Scientist: An asparagine in one of the target's loops offers its backbone to the binder. The target is an N-acetyltransferase domain-containing protein, and the design is a 67-residue minibinder.

Target sequence: MSRTIPTINTHRLTLRGMRAEDFNRFAEIWAMPEVVKYIDKEPWPRGKAWDAFLKHAGHWQITGFGQWAILRHRAPEMSGQVGFFYGKRGLGADFDDAAEAGWVLAPDAHGQGYATEAVSAAHDWFDRVITGRLVCMIDPRNTGSLTLAEQMGYALMREVSYQGSPVRLFERKGPPQ

Starting binder: SVKERIYDAVDDIFEEYGKIKNYKIKSLEYDEESEILYLYMRNKDNPKKIKRYRFRYIDGKYVLIGE

Modelled complex:
């Protein structure tokens, strides 16, 4: 079985495996309050970013799917990330046993349709290569991500408290009709 | 570089294949082992229907070699 992380090109974006030289920009993105606003209580210190960065590589190696860096064509550095993972969050078997989708973009990449373009391409890949049910978890205040999840075919499962904050859990059985 | 070759090809491929009836372009995916560039398109009415086109870099450009 190949361990090469696939590279996906869209009209304006490249989704590729993260490289060692991406770490400083990766850490910078996760240190931005706007990036973590709906994801975590605090911007990430560099050590937490490093642990997550290593986990991304490990996930690809172990499961055959993971996180891509999002790059705008001809830009020197990543603008965000998108991908799939097992969160193992303790939210019930119906959530924990499925692959979970996630996406973030740096603020200067917002409002240009890049999230939709990246998330759509990643999901098309998942549907061809891995297949199966997906889940995601979205803060109800994050209206952009809620709209995008609906567009990708996610349907509401339930609302729960996670780490002291309300979140909505969604499931997606396949590509939308 | 392979990256720049792909970037140079994107606009032409998307323009040409964006004209195909009933299909929407989804991605160009490069396989390093085979050196094939894959174009994936999805049917607008049936999302389970996929078209695939294969390209190889020949004489300075990506050339269709199959479906």
């Amino acid at each position: 079985m190949s361990r090469t992380i696939p590279t996906i090109n869209t009209h304006r974006l490249t989704l590729r495996g993260m490289r060692a030289e991406d770490f400083n920009r990766f850490a910078e993105i996760w240190a931005m309050p706007e990036v973590v606003k709906y994801i975590d209580k605090e911007p990430w210190p560099r050590g937490k970013a490093w642990d997550a960065f290593l986990k991304h590589a490990g996930h690809w190696q172990i499961t055959g799917f993971g996180q891509w860096a999002i790059l705008r064509h001809r830009a020197p550095e990543m603008s965000g990330q998108v991908g799939f993972f097992y969160g193992k969050r303790g939210l019930g078997a119906d959530f924990d046993d499925a692959a979970e989708a996630g996406w973030v973009l740096a603020p200067d990449a917002h409002g240009q349709g890049y999230a939709t373009e990246a998330v759509s391409a990643a999901h098309d890949w998942f549907d061809r290569v891995i297949t199966g049910r997906l889940v995601c978890m979205i803060d109800p205040r994050n209206t952009g991500s809620l709209t995008l999840a609906e567009q990708m075919g996610y349907a509401l499962m339930r609302e729960v408290s996670y780490q002291g904050s309300p979140v909505r859990l969604f499931e997606r059985k396949g590509p939308p009709q | 570089s392979v990256k720049e070759r792909i970037y140079d090809a994107v606009d032409d491929i998307f323009e040409e294949y964006g004209k195909i009836k009933n299909y929407k372009i989804k991605s160009l995916e490069y396989d390093e082992e085979s050196e094939i560039l894959y174009l994936y398109m999805r049917n607008k009415d049936n999302p389970k229907k996929i078209k695939r086109y294969r390209f190889r870099y020949i004489d300075g450009k990506y050339v269709l070699i199959g479906e």

How do they meet?

Colleague: Every structure and outcome here is computed, with no measurement behind it. That asparagine is Asn9. In the binder's first strand, Leu28 and Tyr30 pair backbone to backbone with target Asn9 and Thr7. The binder's first helix lies along target His11, His73 and Arg74. Salt bridges join binder Glu4 and Asp8 to target Arg74, binder Glu29 to target Arg128, and binder Arg42 to target Asp124.

Scientist: With that as the baseline, how does Lys3Gln + Gly18Lys + Tyr57Trp do?

Colleague: It outperforms the start in silico and becomes the baseline. On the binder helix, Lys3 has no lasting partner, whereas the Gln3 amide hydrogen-bonds to target Asn9. Binder positions 18 and 57 engage nothing consistently on the target, before or after. The new bond may help, but three substitutions share the result.

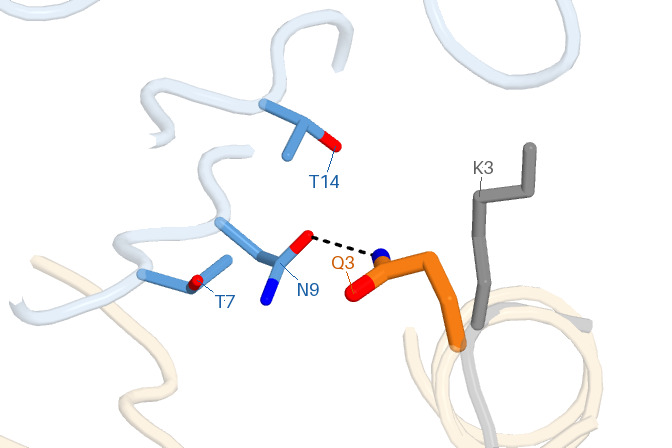
Lys3Gln near target Thr7, Asn9 and Thr14, with the old side chain gray, the new one orange and target residues blue. Here and below, any dashes link polar atoms that lie close in one sampled model; the description keeps to bonds found in a majority of the models.

Scientist: What about Tyr7Glu + Leu28Ala?

Colleague: That mutant underperforms badly and is dropped. In the baseline, binder Tyr7 hydrogen-bonds to target Thr14 and rests against His73 and Arg74, while binder Leu28 pairs with target Asn9. Both side chains shrink, but the mutant cannot be placed reliably, so the contacts offer no explanation.

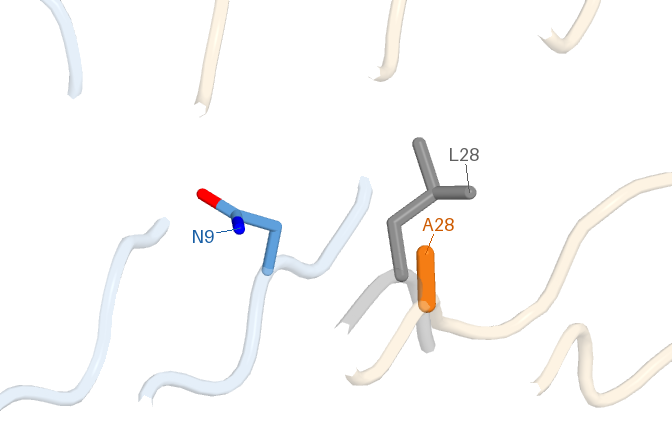
Leu28Ala beside target Asn9.

Scientist: And Gln3Glu + Val10Ala + Lys26Met?

Colleague: It comes out about level, so the baseline stays. Binder Glu3 trades the bond to target Asn9 for a salt bridge with Arg19, and the smaller Ala10 loses touch with target His73. Binder Met26 still leans on target Asp124, without lysine's salt bridge there or its hydrogen bond to Ser120. Gains and losses may cancel.

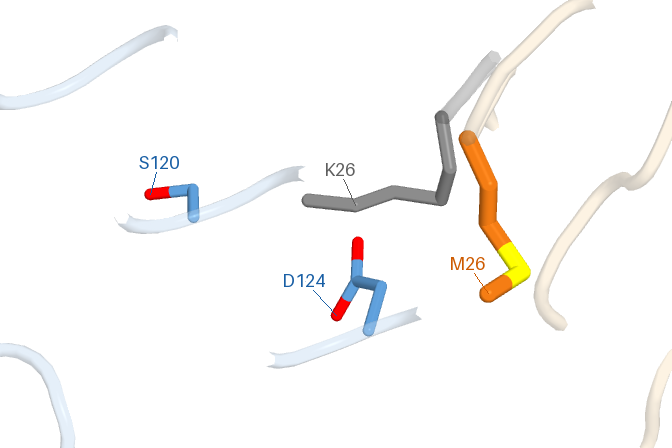
Lys26Met with target Ser120 and Asp124.

Scientist: What happens with Val10Pro + Glu29Lys?

Colleague: It underperforms by a wide margin. Baseline Val10 touches target His73, and Glu29 meets target Ile8 and Arg128, but the mutant has no dependable arrangement. Lysine might repel Arg128, and proline might disturb the binder helix; the pair leaves those possibilities unseparated.

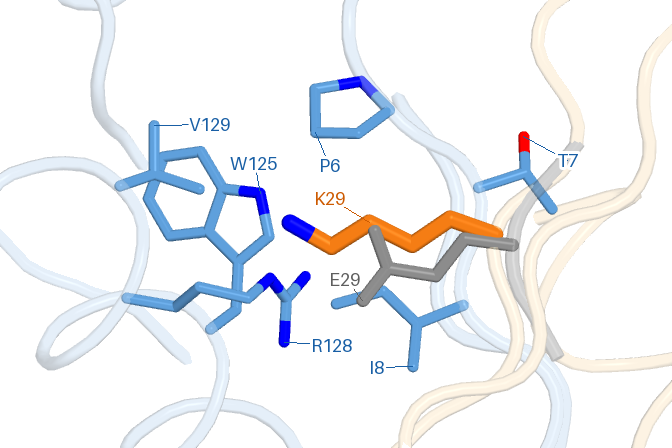
Glu29Lys overlaid on the baseline pose, near target Ile8, Trp125 and Arg128.

Scientist: How does Phe14Tyr + Ser27Leu + Tyr40Gln compare?

Colleague: In silico it greatly underperforms, and its position on the target is uncertain. The baseline sets Phe14 against target Thr10 and His11, Ser27 lightly by Ile8 and Asn9, and Tyr40 against Arg128. Extra bulk at the first two positions or the lost ring at the third could be responsible.

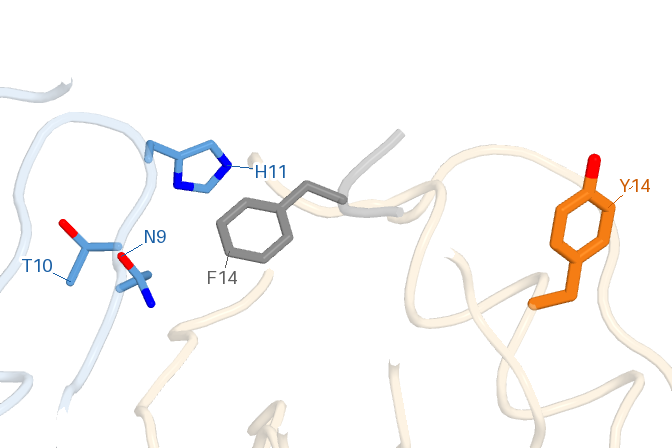
Phe14Tyr overlaid on the baseline pose, beside target Asn9, Thr10 and His11.

Scientist: What of Tyr7Gln + Ser27His + Glu29Arg?

Colleague: This also underperforms heavily, with no trustworthy model of its contacts. It removes the binder ring beside target His73, enlarges the serine near target Ile8, and reverses the charge facing target Arg128. Repulsion would fit both this and the Glu29Lys mutant, though neither isolates it.

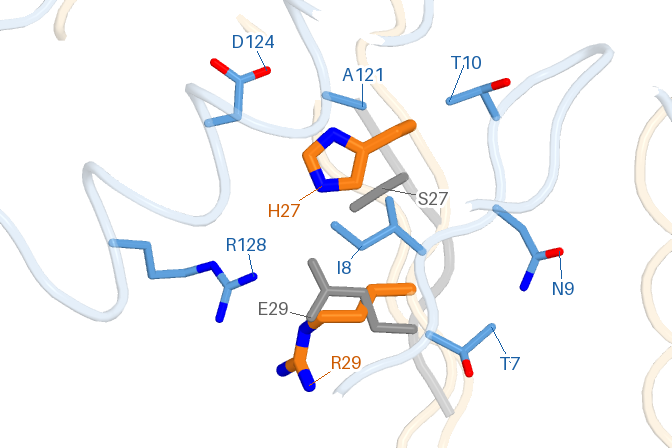
Glu29Arg + Ser27His near target Ile8, Asn9, Asp124 and Arg128.

Scientist: And Lys21Pro + Leu28Ala?

Colleague: It outperforms the baseline, and both substitutions carry forward. Binder Ala28 keeps leucine's hydrogen bonds to target Asn9, which use the binder's main chain. Pro21, like the lysine before it, has no regular target partner, though it may stiffen its binder loop. Elsewhere, binder Asp11 gains a salt bridge to target Arg74 and Val10 shifts from target His73 to Asn9. So alanine at 28 is acceptable in this company.

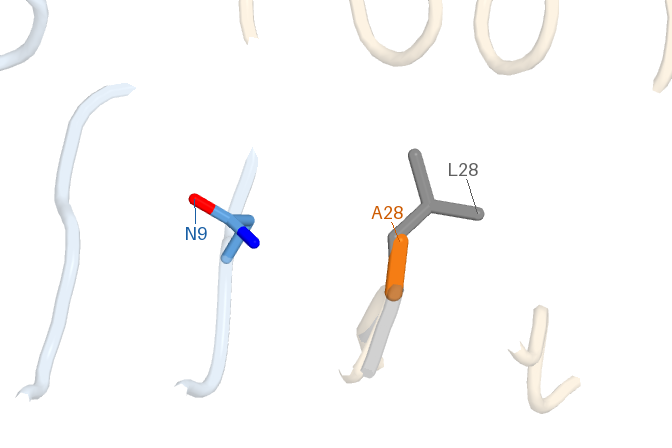
Leu28Ala next to target Asn9.

Scientist: What does Tyr7Glu + Ala9Ser + Lys26Met give?

Colleague: A mutant that outperforms in silico and takes over as the baseline. Binder Glu7 preserves tyrosine's contact with target His73 and its hydrogen bond to the Arg74 backbone; an acid plausibly suits that basic patch. Binder Met26 replaces a salt bridge to target Asp124 with simple packing, while position 9 stays unengaged. Binder Gln3 also picks up a bond to target Thr14. Glu7 and Ala28 fare poorly together in the earlier mutant, so the surrounding sequence seems to matter.

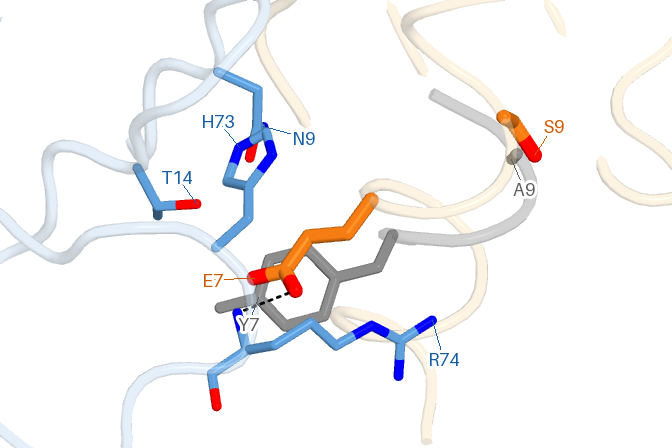
Tyr7Glu + Ala9Ser with target Asn9, Thr14, His73 and Arg74.

Scientist: How about Glu7Tyr + Tyr40Trp?

Colleague: It underperforms sharply, and no convincing complex emerges. Baseline Glu7 meets target His73 and Arg74, while Tyr40, on the second strand, both touches and hydrogen-bonds to target Arg128. Tryptophan is larger and lacks the hydroxyl, so it may fit poorly, but the returning Tyr7 could contribute too.

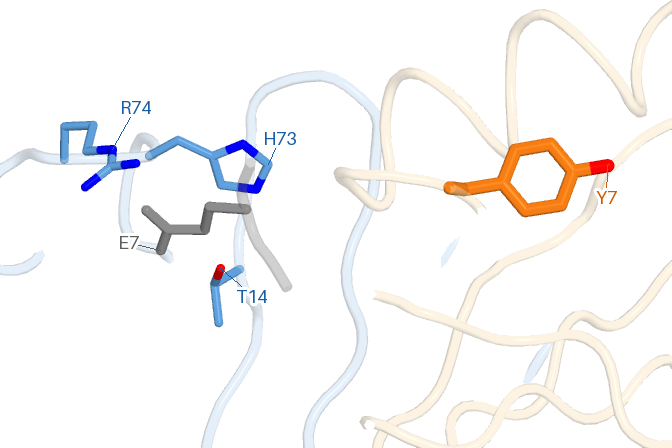
Glu7Tyr overlaid on the baseline pose, by target Thr14, His73 and Arg74.

Scientist: And Asp11Asn + Met26Arg + Arg42Met?

Colleague: The baseline far outperforms it. There, binder Asp11 hydrogen-bonds to target His11, Met26 lies against target Asp124, and Arg42 bridges to target Asp124 and Asp127. The mutant's placement is unresolved. Perhaps an arginine at 26 cannot replace the charge removed at 42.

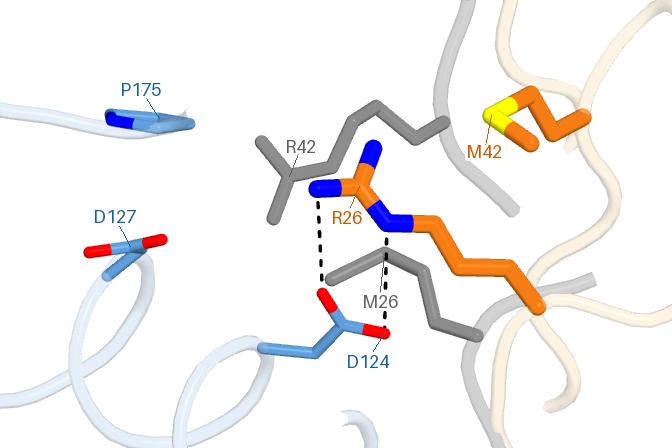
Met26Arg + Arg42Met near target Asp124, Asp127 and Pro175.

Scientist: Where does Gln3Glu + Asp8Lys + Met26Val land?

Colleague: It underperforms severely in silico. Binder Glu3 again turns to target Arg19, giving up bonds to Asn9 and Thr14. Binder Lys8 loses aspartate's salt bridge to target Arg74, while Val26 still touches target Asp124. Since Glu3 also appears in a level mutant, the charge reversal at 8 is a reasonable suspect, though unproven.

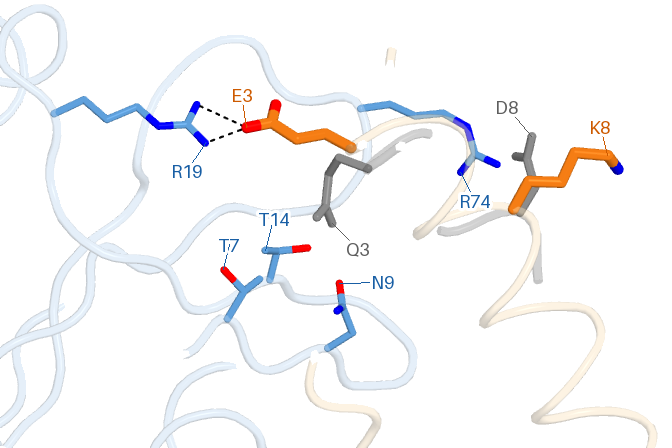
Gln3Glu + Asp8Lys with target Asn9, Thr14, Arg19 and Arg74.

Scientist: What about Glu29Leu + Lys44Leu?

Colleague: This one underperforms by a long way. Binder Leu29 settles against target Pro6 but cannot keep the salt bridge to Arg128, which also loses its hydrogen bond from binder Tyr40. Binder loop position 44 has no persistent contact either way. Together with the lysine and arginine mutants, this suggests that the negative charge at 29 matters.

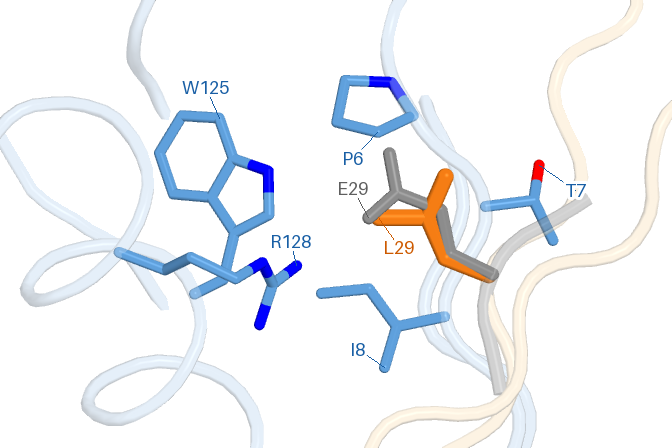
Glu29Leu near target Pro6, Ile8, Trp125 and Arg128.

Scientist: How does Ile25Val + Met41Leu fare?

Colleague: It outperforms the baseline and replaces it. These are conservative hydrophobic swaps in the binder's first and second strands, and neither position holds onto the target before or after. Elsewhere, binder Glu7 gains a hydrogen bond to target Thr14, and Ile50 meets target Arg128 as Tyr40 loses its bond there. Repacking within the binder is a possible, indirect cause.

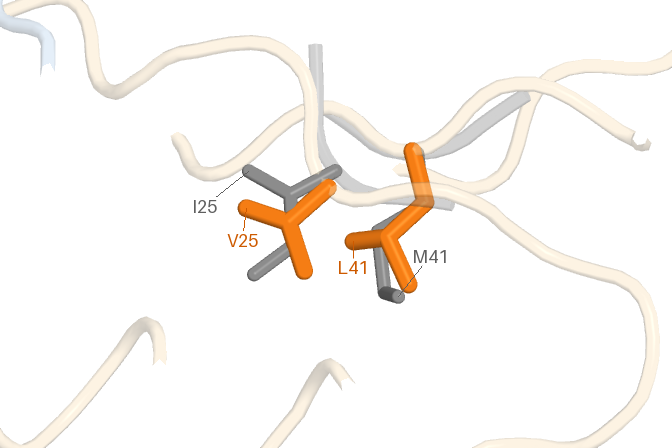
Ile25Val + Met41Leu, with no target residue near enough to draw.

Scientist: And Glu7Tyr + Asp8Glu + Ala28Leu?

Colleague: It greatly underperforms, without a credible bound position. Baseline Glu7 engages target Thr14, His73 and Arg74, Asp8 bridges to that same arginine, and Ala28 pairs with target Asn9. All three side chains grow. Yet the starting binder accommodates Tyr7 and Leu28, so any crowding from them would depend on context.

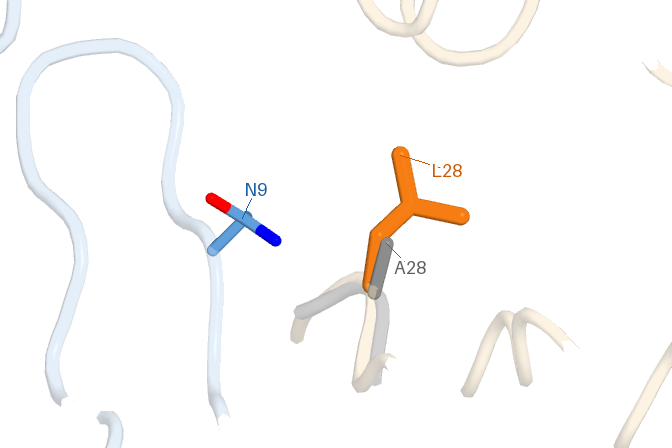
Ala28Leu beside target Asn9.

Scientist: What does Asp11Pro do alone?

Colleague: It outperforms in silico and is kept. Binder Asp11 hydrogen-bonds to target His11, whereas proline only grazes His11 and His73, and binder Glu15 now bonds to that His11 instead. Proline usually strains a helix, but here it may adjust the helix in a way that suits this surface. The credit belongs to this substitution, although the mechanism is an inference.

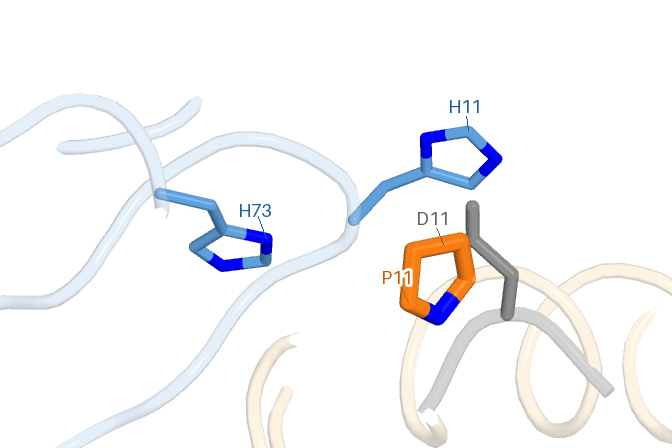
Asp11Pro near target His11 and His73.

Scientist: How about Ser27Ala + Ala28Glu?

Colleague: That mutant underperforms steeply. Binder position 27 still just brushes the target loop around Ile8. Binder Glu28 retains the backbone pairing with target Asn9 but loses the additional bond to it. Binder Glu15 also lets go of target His11, and Arg42 of the target Asp124 backbone. A shifted strand might unsettle both regions, with either substitution responsible.

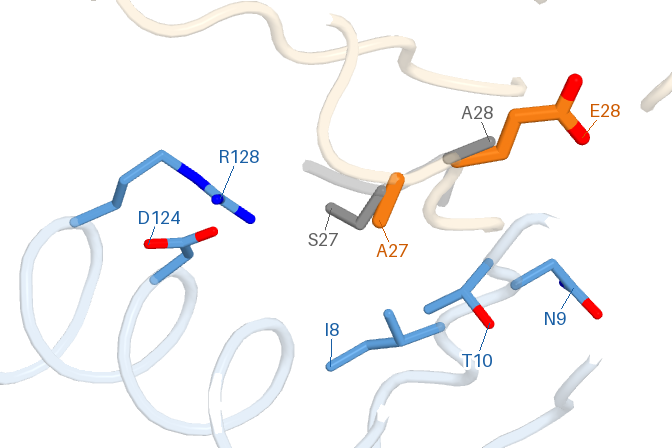
Ala28Glu + Ser27Ala with target Ile8, Asn9, Thr10, Asp124 and Arg128.

Scientist: Which design is best overall?

Colleague: The baseline reached with Asp11Pro, which far outperforms the start in silico and has a confidently predicted interface. It carries Lys3Gln + Tyr7Glu + Ala9Ser + Asp11Pro + Gly18Lys + Lys21Pro + Ile25Val + Lys26Met + Leu28Ala + Met41Leu + Tyr57Trp.

Final binder: SVQERIEDSVPDIFEEYKKIPNYKVMSAEYDEESEILYLYLRNKDNPKKIKRYRFRWIDGKYVLIGE

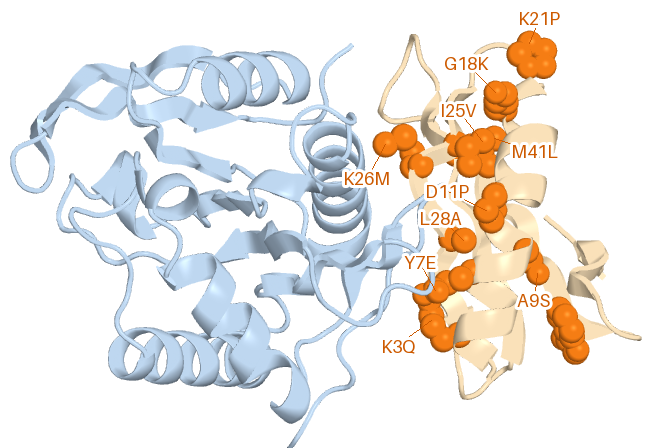
The final complex, with the target pale blue, the binder pale orange and side chains that differ from the start as orange spheres.

Scientist: So what does this target want from a binder?

Colleague: The predictions favor a strand whose backbone pairs with target Asn9, here with small Ser27 and Ala28. On the binder helix, they favor an amide at 3 for target Asn9 and Thr14, and acids at 7 and 8 by target Arg74. Binder Phe14 and Glu15 meet target His11, with proline preferred over aspartate at binder position 11. Against the target helix, they favor binder Glu29, Tyr40 and Ile50 around Arg128, and binder Met26 and a positive Arg42 by Asp124.

They disfavor mutants that remove the charges at binder positions 8, 29 or 42, or add bulk at 27, 28 or 40. Those warnings come from combined substitutions, so each is best judged in the sequence that will carry it.